# Shaping a nanobody against a bacterial fatty acid kinase domain

The target is a bacterial fatty acid kinase subunit A-like middle domain-containing protein.

Target sequence: MRRYVLEFVLDTHNASLETIRNSLVEFGDCLQISRINQETAGDSESFKIQIQTEEPTAIFDICSEFGRIKSVKINENGG

Starting nanobody, numbered sequentially along its chain: QVQLQESGGGLVQPGGSLRLSCAASGTTFRGNVMGWYRQAPGKERELVASIVGDDEKIYAESVEGRFTISRDNVKNTLYLQMNSLKPEDTAMYYCRDHRYNSWGQGTQVTVSS

Predicted starting complex, target first:
Amino acid sequence: MRRYVLEFVLDTHNASLETIRNSLVEFGDCLQISRINQETAGDSESFKIQIQTEEPTAIFDICSEFGRIKSVKINENGG
Amino acid sequence: QVQLQESGGGLVQPGGSLRLSCAASGTTFRGNVMGWYRQAPGKERELVASIVGDDEKIYAESVEGRFTISRDNVKNTLYLQMNSLKPEDTAMYYCRDHRYNSWGQGTQVTVSS
């Protein structure tokens, strides 16, 4: 499988950083998750996620259960 | 229980077009992430295109501008329109939804004069 570096934003109202991390660790490496600052009055949060994976659709599929995926960037390695 | 079935492959000349279909069977179409991968003999399986939700489509550099991914939620079918085909596009093409947890048998695309 070819490897990819994925970078995207995940908007969610019901998932914590730890929940997102635990769901993704089987499917990729070099996982980085940062909270993007959100208003305390809202019940949604945004996370910036970077991960290396051989199966991008698996990462997107898992994250789509937590919320909306946007701002996707994909870098093909040696492609 | 849901299964994915690819179809629409075949033999075409360079510059030709094909449309691949991937039907999901079962009681529920999942409007989630789906995609197409391909594997040529002696090469690694690679992502070709993916739909992420209803409004974001991602393409490998090698196919951008030539291939178009789309989905019909009523028919529960994923499509890949392949135009301006090149010999380098020769491969077995696989429809993928990670939640169905299998790679189907695929559909062969052969581009040769």
């Amino acid at each position: 499988m070819r490897r990819y570096v994925l970078e995207f934003v995940l908007d969610t109202h019901n998932a914590s950083l730890e929940t997102i991390r635990n769901s993704l660790v089987e499917f990729g490496d070099c996982l980085q998750i940062s909270r993007i600052n959100q208003e305390t009055a809202g019940d949604s949060e945004s996370f910036k996620i970077q991960i290396q994976t051989e199966e991008p659709t698996a990462i997107f599929d898992i994250c789509s259960e937590f919320g909306r995926i946007k701002s996707v960037k994909i870098n093909e390695n040696g492609g | 229980q849901v299964q994915l079935q690819e179809s629409g492959g075949g033999l075409v000349q360079p510059g030709g077009s094909l449309r691949l279909s991937c039907a999901a069977s079962g009681t529920t179409f999942r409007g989630n992430v789906m995609g197409w991968y391909r594997q040529a003999p002696g090469k690694e399986r690679e992502l070709v295109a993916s739909i992420v939700g209803d409004d974001e489509k991602i393409y490998a550099e090698s196919v951008e501008g030539r291939f178009t991914i789309s989905r019909d939620n009523v028919k529960n079918t994923l499509y890949l329109q392949m135009n301006s085909l090149k010999p380098e596009d020769t491969a077995m093409y696989y429809c993928r939804d990670h939640r169905y947890n299998s790679w189907g048998q695929g559909t062969q695309v052969t581009v040769s004069s």

All structures and binding outcomes here come from computer prediction, not from measurement.

## Mutant 1

Q: Does S50→V make the binder less effective at binding the target?

A: No, it is predicted to be more effective. In the binder's CDR2, S50 only grazes target T57 and F60, whereas valine packs against T57. A nonpolar side chain probably suits this face of the target's helix better than a hydroxyl. This mutant becomes the baseline.

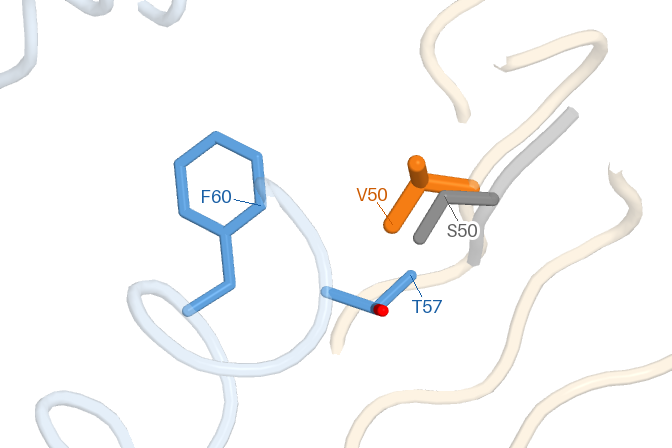
S50→V beside target T57 and F60, with the old side chain gray, the new one orange and target residues blue. Throughout, dashed lines are the polar contacts of just the one model drawn; the text goes by what most predictions agree on, which may be fewer bonds.

## Mutant 2

Q: Are V52→I and I58→A expected to increase affinity?

A: No, little difference is expected. In CDR2, the longer I52 rests on target F60 and I69, where valine only brushed I69. The small A58 still reaches target V72 and I74, but binder V50 loses its packing on T57. Gains and losses may cancel, and the baseline stays.

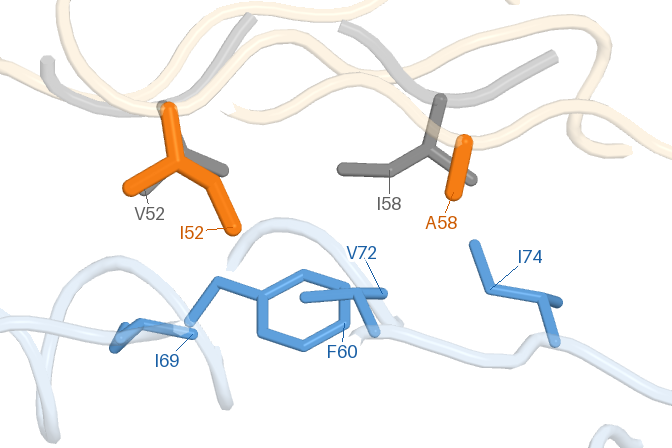
V52→I and I58→A with target F60, I69, V72 and I74.

## Mutant 3

Q: Would the mutant with G35→S and D55→R bind less well than the baseline?

A: Yes, it is predicted to bind far less well. G35 in CDR1 lies just against target T57, but neither new residue holds a target contact. Binder Y37 loses its packing on target M1 and T57 and its hydrogen bond to the T57 backbone. Serine may crowd a tight spot, though the charge reversal in CDR2 could also matter. Both changes are dropped.

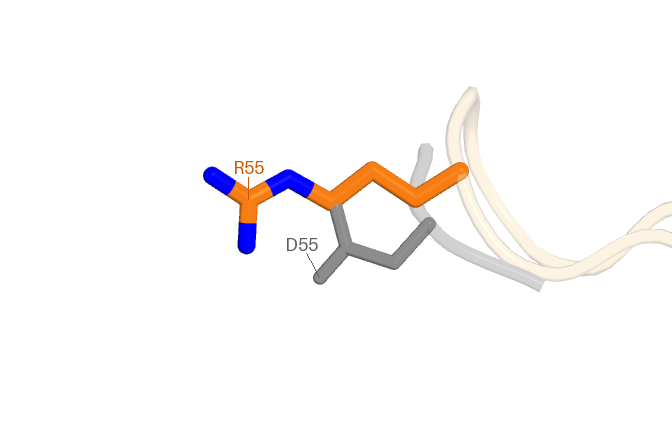
D55→R, with the old binder laid onto the new pose and no target residue near enough to draw.

## Mutant 4

Q: Is there any binding penalty from N32→K?

A: None is predicted, and no bonus either. In CDR1, N32 skims target D61, while lysine leans on target S64 without forming a salt bridge. Binder H98 also gains contact with D61, but these additions seem to count for little. The baseline keeps N32.

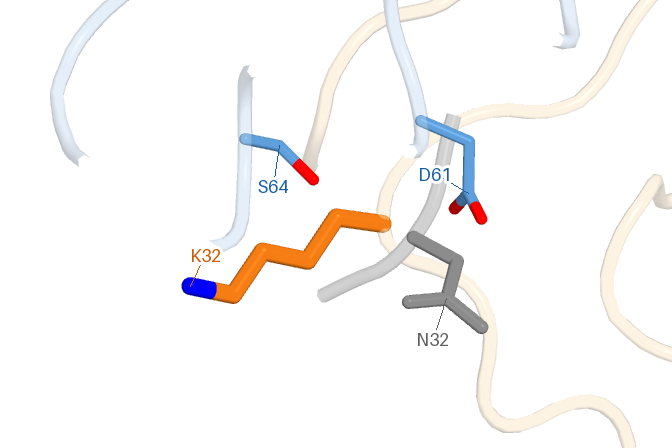
N32→K near target D61 and S64.

## Mutant 5

Q: Are G31→M, N32→Y, V50→N and I58→L neutral as far as binding goes?

A: No, they are predicted to be very detrimental. The binder can no longer be placed reliably, so its new contacts are unknown. Polar asparagine replaces the valine that packed on target T57, a plausible cost, but the bulkier CDR1 and the altered side chain facing target V72 and I74 could contribute. The mutant is discarded.

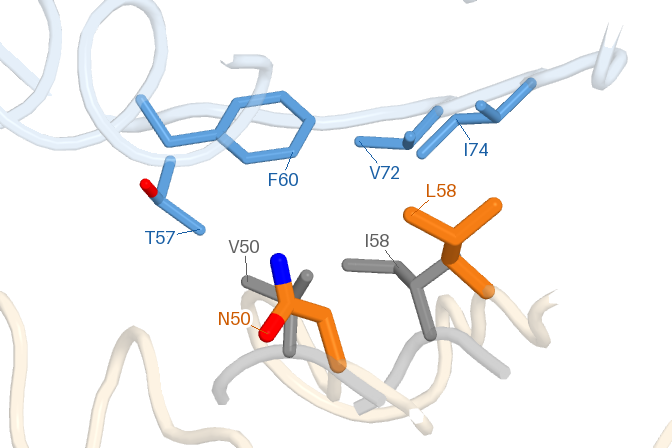
V50→N and I58→L with target T57, F60, V72 and I74.

## Mutant 6

Q: Do V33→E, V52→W, R96→H and R99→Y make the binder less effective?

A: Yes, far less effective in the prediction, with no dependable binding position. In the baseline, V33 sits on target T57, F60 and D61, so glutamate there may clash in charge with D61. The CDR3 changes remove salt bridges from R96 to target E55 and from R99 to target D61 and E65. Tryptophan may also be too large beside target I69. No single cause stands out, and the baseline stays.

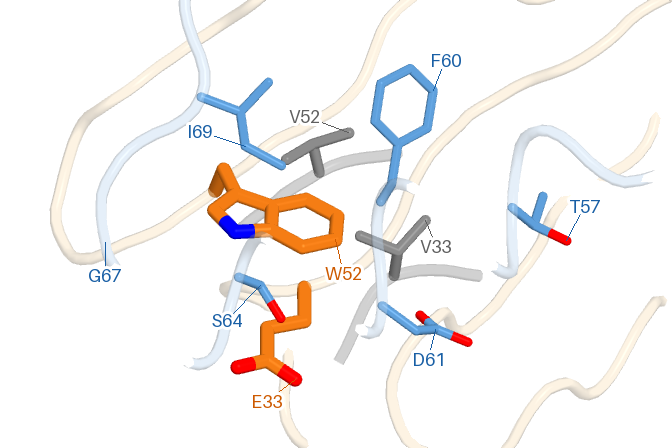
V33→E and V52→W among target T57, F60, D61 and I69.

## Mutant 7

Q: Are N32→L, G35→F, D55→Y and H98→Y expected to raise affinity?

A: No, a large decrease is expected, and the binder's placement becomes uncertain. Phenylalanine puts a ring where G35 lay close to target T57, and tyrosine enlarges the residue that rested on target F27 and A58. Crowding is a reasonable guess, though no change is tested alone. None is kept.

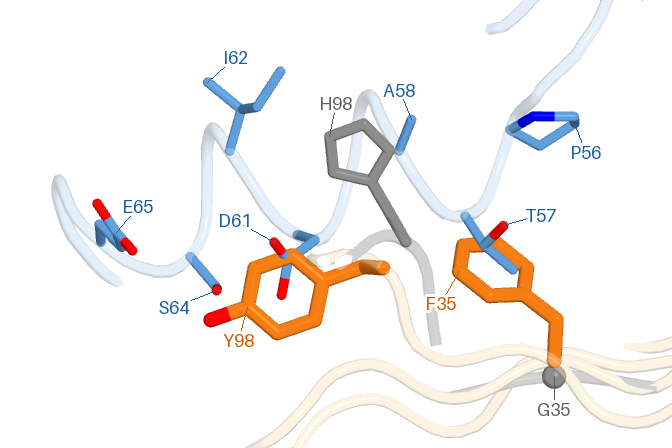
G35→F and H98→Y, laid onto the earlier design's pose, near target P56, T57, A58 and D61.

## Mutant 8

Q: Would N32→H, V52→I, I58→A and H98→Q leave the binder weaker than the baseline?

A: No, it is predicted to bind better. In CDR3, H98 lay on target F27 and A58. The flexible, polar Q98 packs along target T57, A58 and D61 and hydrogen bonds to T57 and the A58 backbone. H32 has no lasting target contact, and I52 and A58 of the binder repeat the contacts of mutant 2. Since that pair was neutral alone, glutamine is a likely but unproven source of the gain. All four changes enter the baseline.

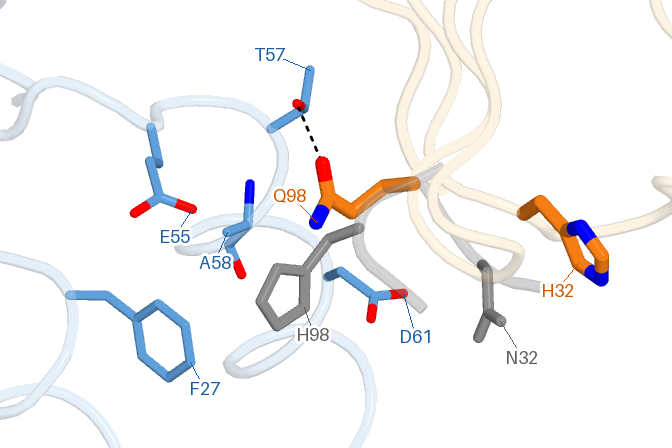
N32→H and H98→Q with target F27, T57, A58 and D61.

## Mutant 9

Q: Do E56→V and Y59→V carry a binding penalty?

A: No, they bring a predicted bonus. In CDR2, E56 packed on target K70 and V72 and hydrogen bonded to the nearby backbone. V56 only brushes that stretch, and position 59 grazes target I74 before and after. Elsewhere, hydrogen bonds appear from binder E44 to the target M1 backbone, from binder R96 to T57, and between the backbones of binder E61 and target I74. The smaller side chains may let the binder settle differently. This is the new baseline.

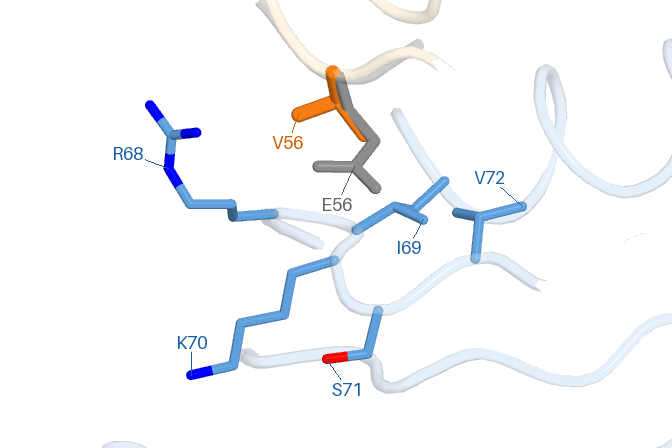
E56→V beside target R68, I69, K70, S71 and V72.

## Mutant 10

Q: Is the combination of V56→G, V59→Y, Q98→H and Y100→T neutral for binding?

A: No, it is predicted to be highly detrimental. G56 loses valine's light contacts, and H98 keeps its packing but lacks glutamine's hydrogen bond to target T57. Y59 still grazes target I74, and position 100 stays off the target. The hydrogen bonds gained by binder E61 and R96 also vanish. These losses may add up, and the baseline is unchanged.

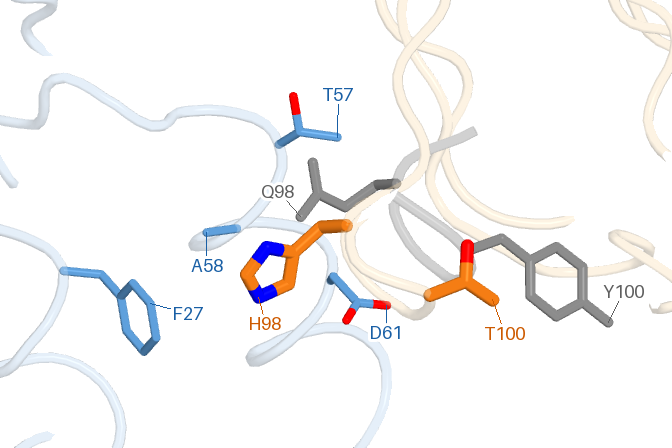
Q98→H and Y100→T with target F27, T57, A58 and D61.

## Mutant 11

Q: Do V33→Y and I52→V make the binder less effective?

A: Yes, much less effective by prediction, with no trustworthy binding arrangement. Both original residues pack on target F60. Earlier baselines tolerated V52, so suspicion falls on tyrosine, which is probably too large for the space against target T57, F60 and D61. Neither change is kept.

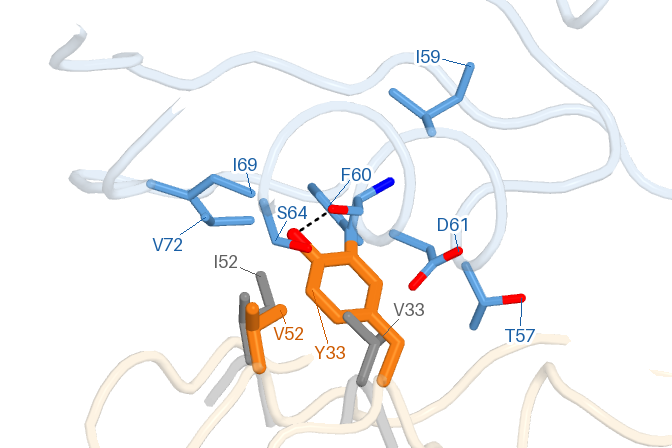
V33→Y and I52→V with target T57, F60, D61 and I69.

## Mutant 12

Q: Is affinity expected to rise with V50→I, A58→L, V59→S and R96→G?

A: No, it is expected to fall sharply. I50 touches target T57 as well as F60, and L58 keeps alanine's contacts with target V72 and I74. However, S59 no longer reaches I74, and G96 gives up the hydrogen bond to T57. Binder Q98 loses packing on the helix, while binder D97 approaches the like-charged target D61. CDR3 may have shifted unfavorably. The baseline stands.

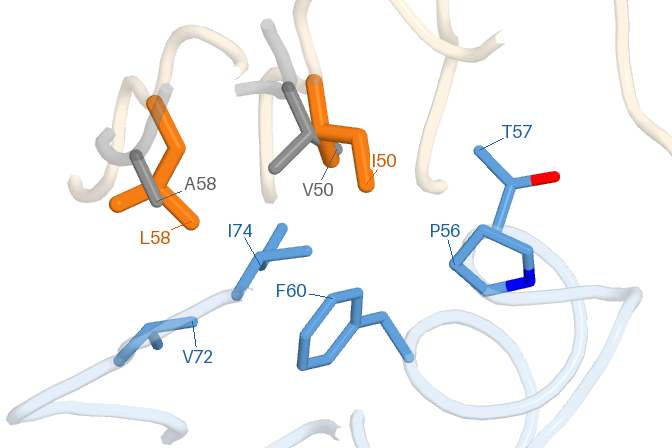
V50→I and A58→L with target T57, F60, V72 and I74.

## Mutant 13

Q: Would the M34→V mutant bind less well than the baseline?

A: Yes, less well according to the prediction. Neither side chain contacts the target. This CDR1 position usually points into a nanobody's core, so the effect is probably indirect. Binder R96 loses its hydrogen bond to target T57, which new framework contacts with target M1 and R2 apparently do not offset. M34 stays.

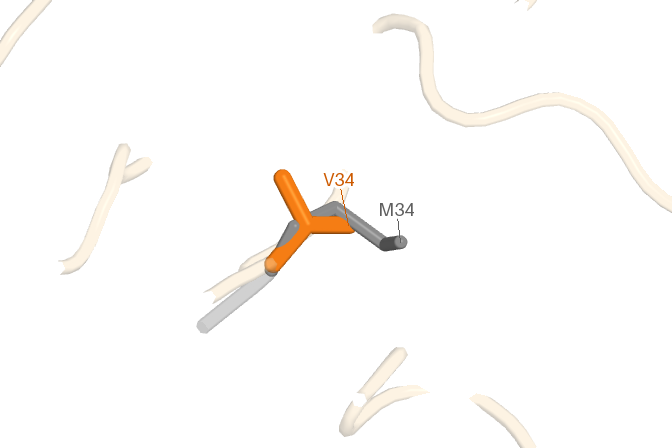
M34→V, with no target residue close enough to draw.

## Mutant 14

Q: Is there a binding penalty from V50→S, V59→Y, Q98→H and N101→S?

A: Yes, a large predicted penalty. The changed positions' own contacts do not explain it, as they are preserved, including the hydrogen bond from position 98 to target T57. Elsewhere, binder Y37 loses packing on T57, and binder L47 and E61 lose their hold on target I74. Three of the changes reverse parts of earlier gains, which may loosen the overall fit. The mutant is set aside.

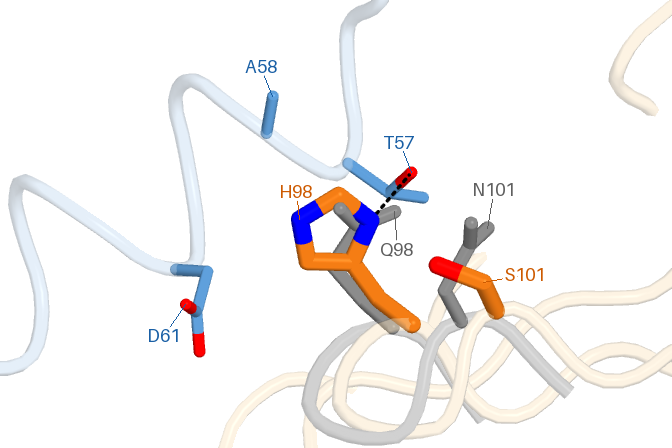
Q98→H and N101→S with target T57, A58 and D61.

## Mutant 15

Q: Is V33→A a neutral change for binding?

A: No, it is predicted to be severely detrimental. Alanine still touches target F60 and D61 but no longer reaches T57, and binder E44, E61 and R96 lose hydrogen bonds. Together with the glutamate and tyrosine mutants, this suggests the site needs a nonpolar side chain of about valine's size. V33 is retained.

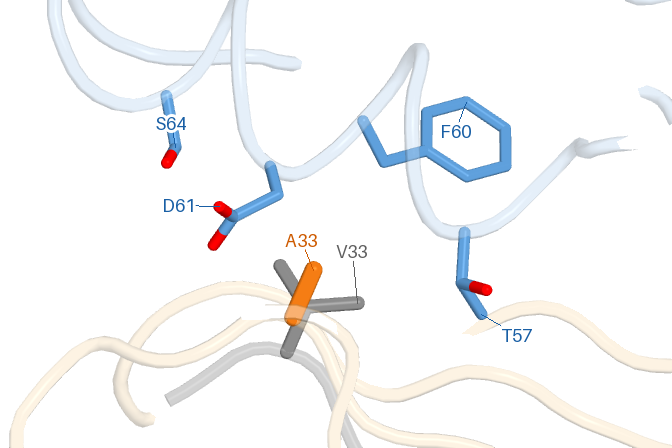
V33→A against target T57, F60, D61 and S64.

## Mutant 16

Q: Do F29→L, D54→E, R96→Y and Y100→T make the binder less effective?

A: No, it is predicted to be more effective. Y96 packs on target T57 in place of arginine's hydrogen bond, and binder Q98 regains its bond to the target A58 backbone. Binder E61 loses its backbone bond to target I74, so that bond appears dispensable. The other three positions make no steady target contact before or after. The tyrosine ring may explain the gain, but it is not tested alone. All four changes are kept.

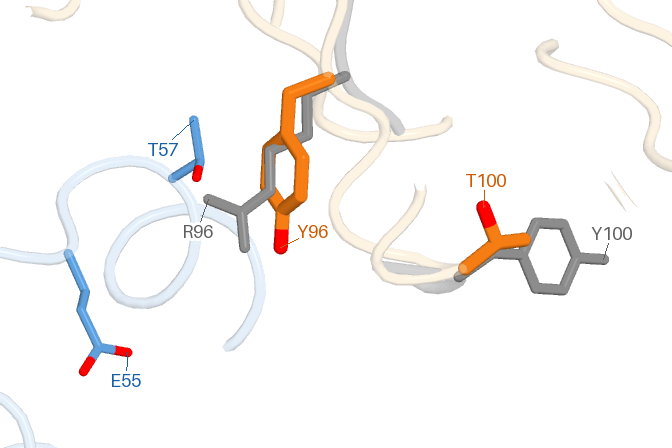
R96→Y and Y100→T with target E55 and T57.

## What the target wants

Mutant 16 is the best design overall. It has a confidently modelled interface and is predicted to bind far better than the starting nanobody.

Final sequence: QVQLQESGGGLVQPGGSLRLSCAASGTTLRGHVMGWYRQAPGKERELVAVIIGEDVKAVAESVEGRFTISRDNVKNTLYLQMNSLKPEDTAMYYCYDQRTNSWGQGTQVTVSS

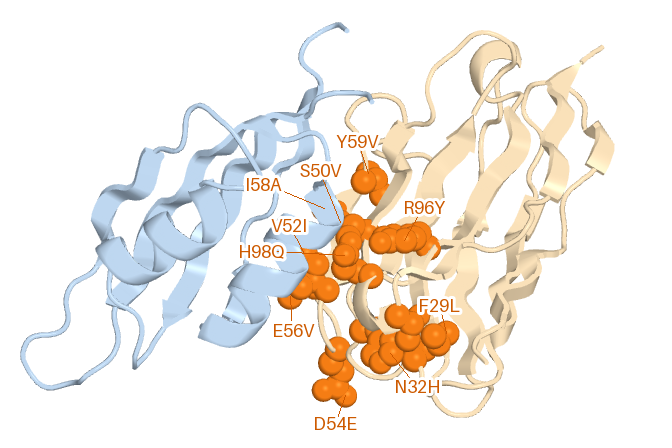
The final complex, with the target pale blue, the binder pale orange and side chains that differ from the start as orange spheres.

The predictions favor a close nonpolar fit around target T57 and F60. Binder V33 has the clearest support, and valine is preferred over serine at 50. Binder I52 and V56 extend this surface to target I69, while alanine at 58 suffices against target V72 and I74.

Along the target's helix, the favored design uses Y37 and Y96 against T57, Q98 for hydrogen bonds to T57 and A58, and positively charged R99 for the acidic D61 and E65. At the edges, binder D55 and E46 pair with target R68 and R2, and binder L47 lies on target Y4, P56 and I74. These roles rest on modelled contacts and grouped changes rather than individual tests.

The predictions argue against shrinking V33 or replacing M34 with valine. Less certainly, they disfavor bulk or charge at binder position 33, any side chain added at G35, removal of R99, and a joint return to Y59 and H98.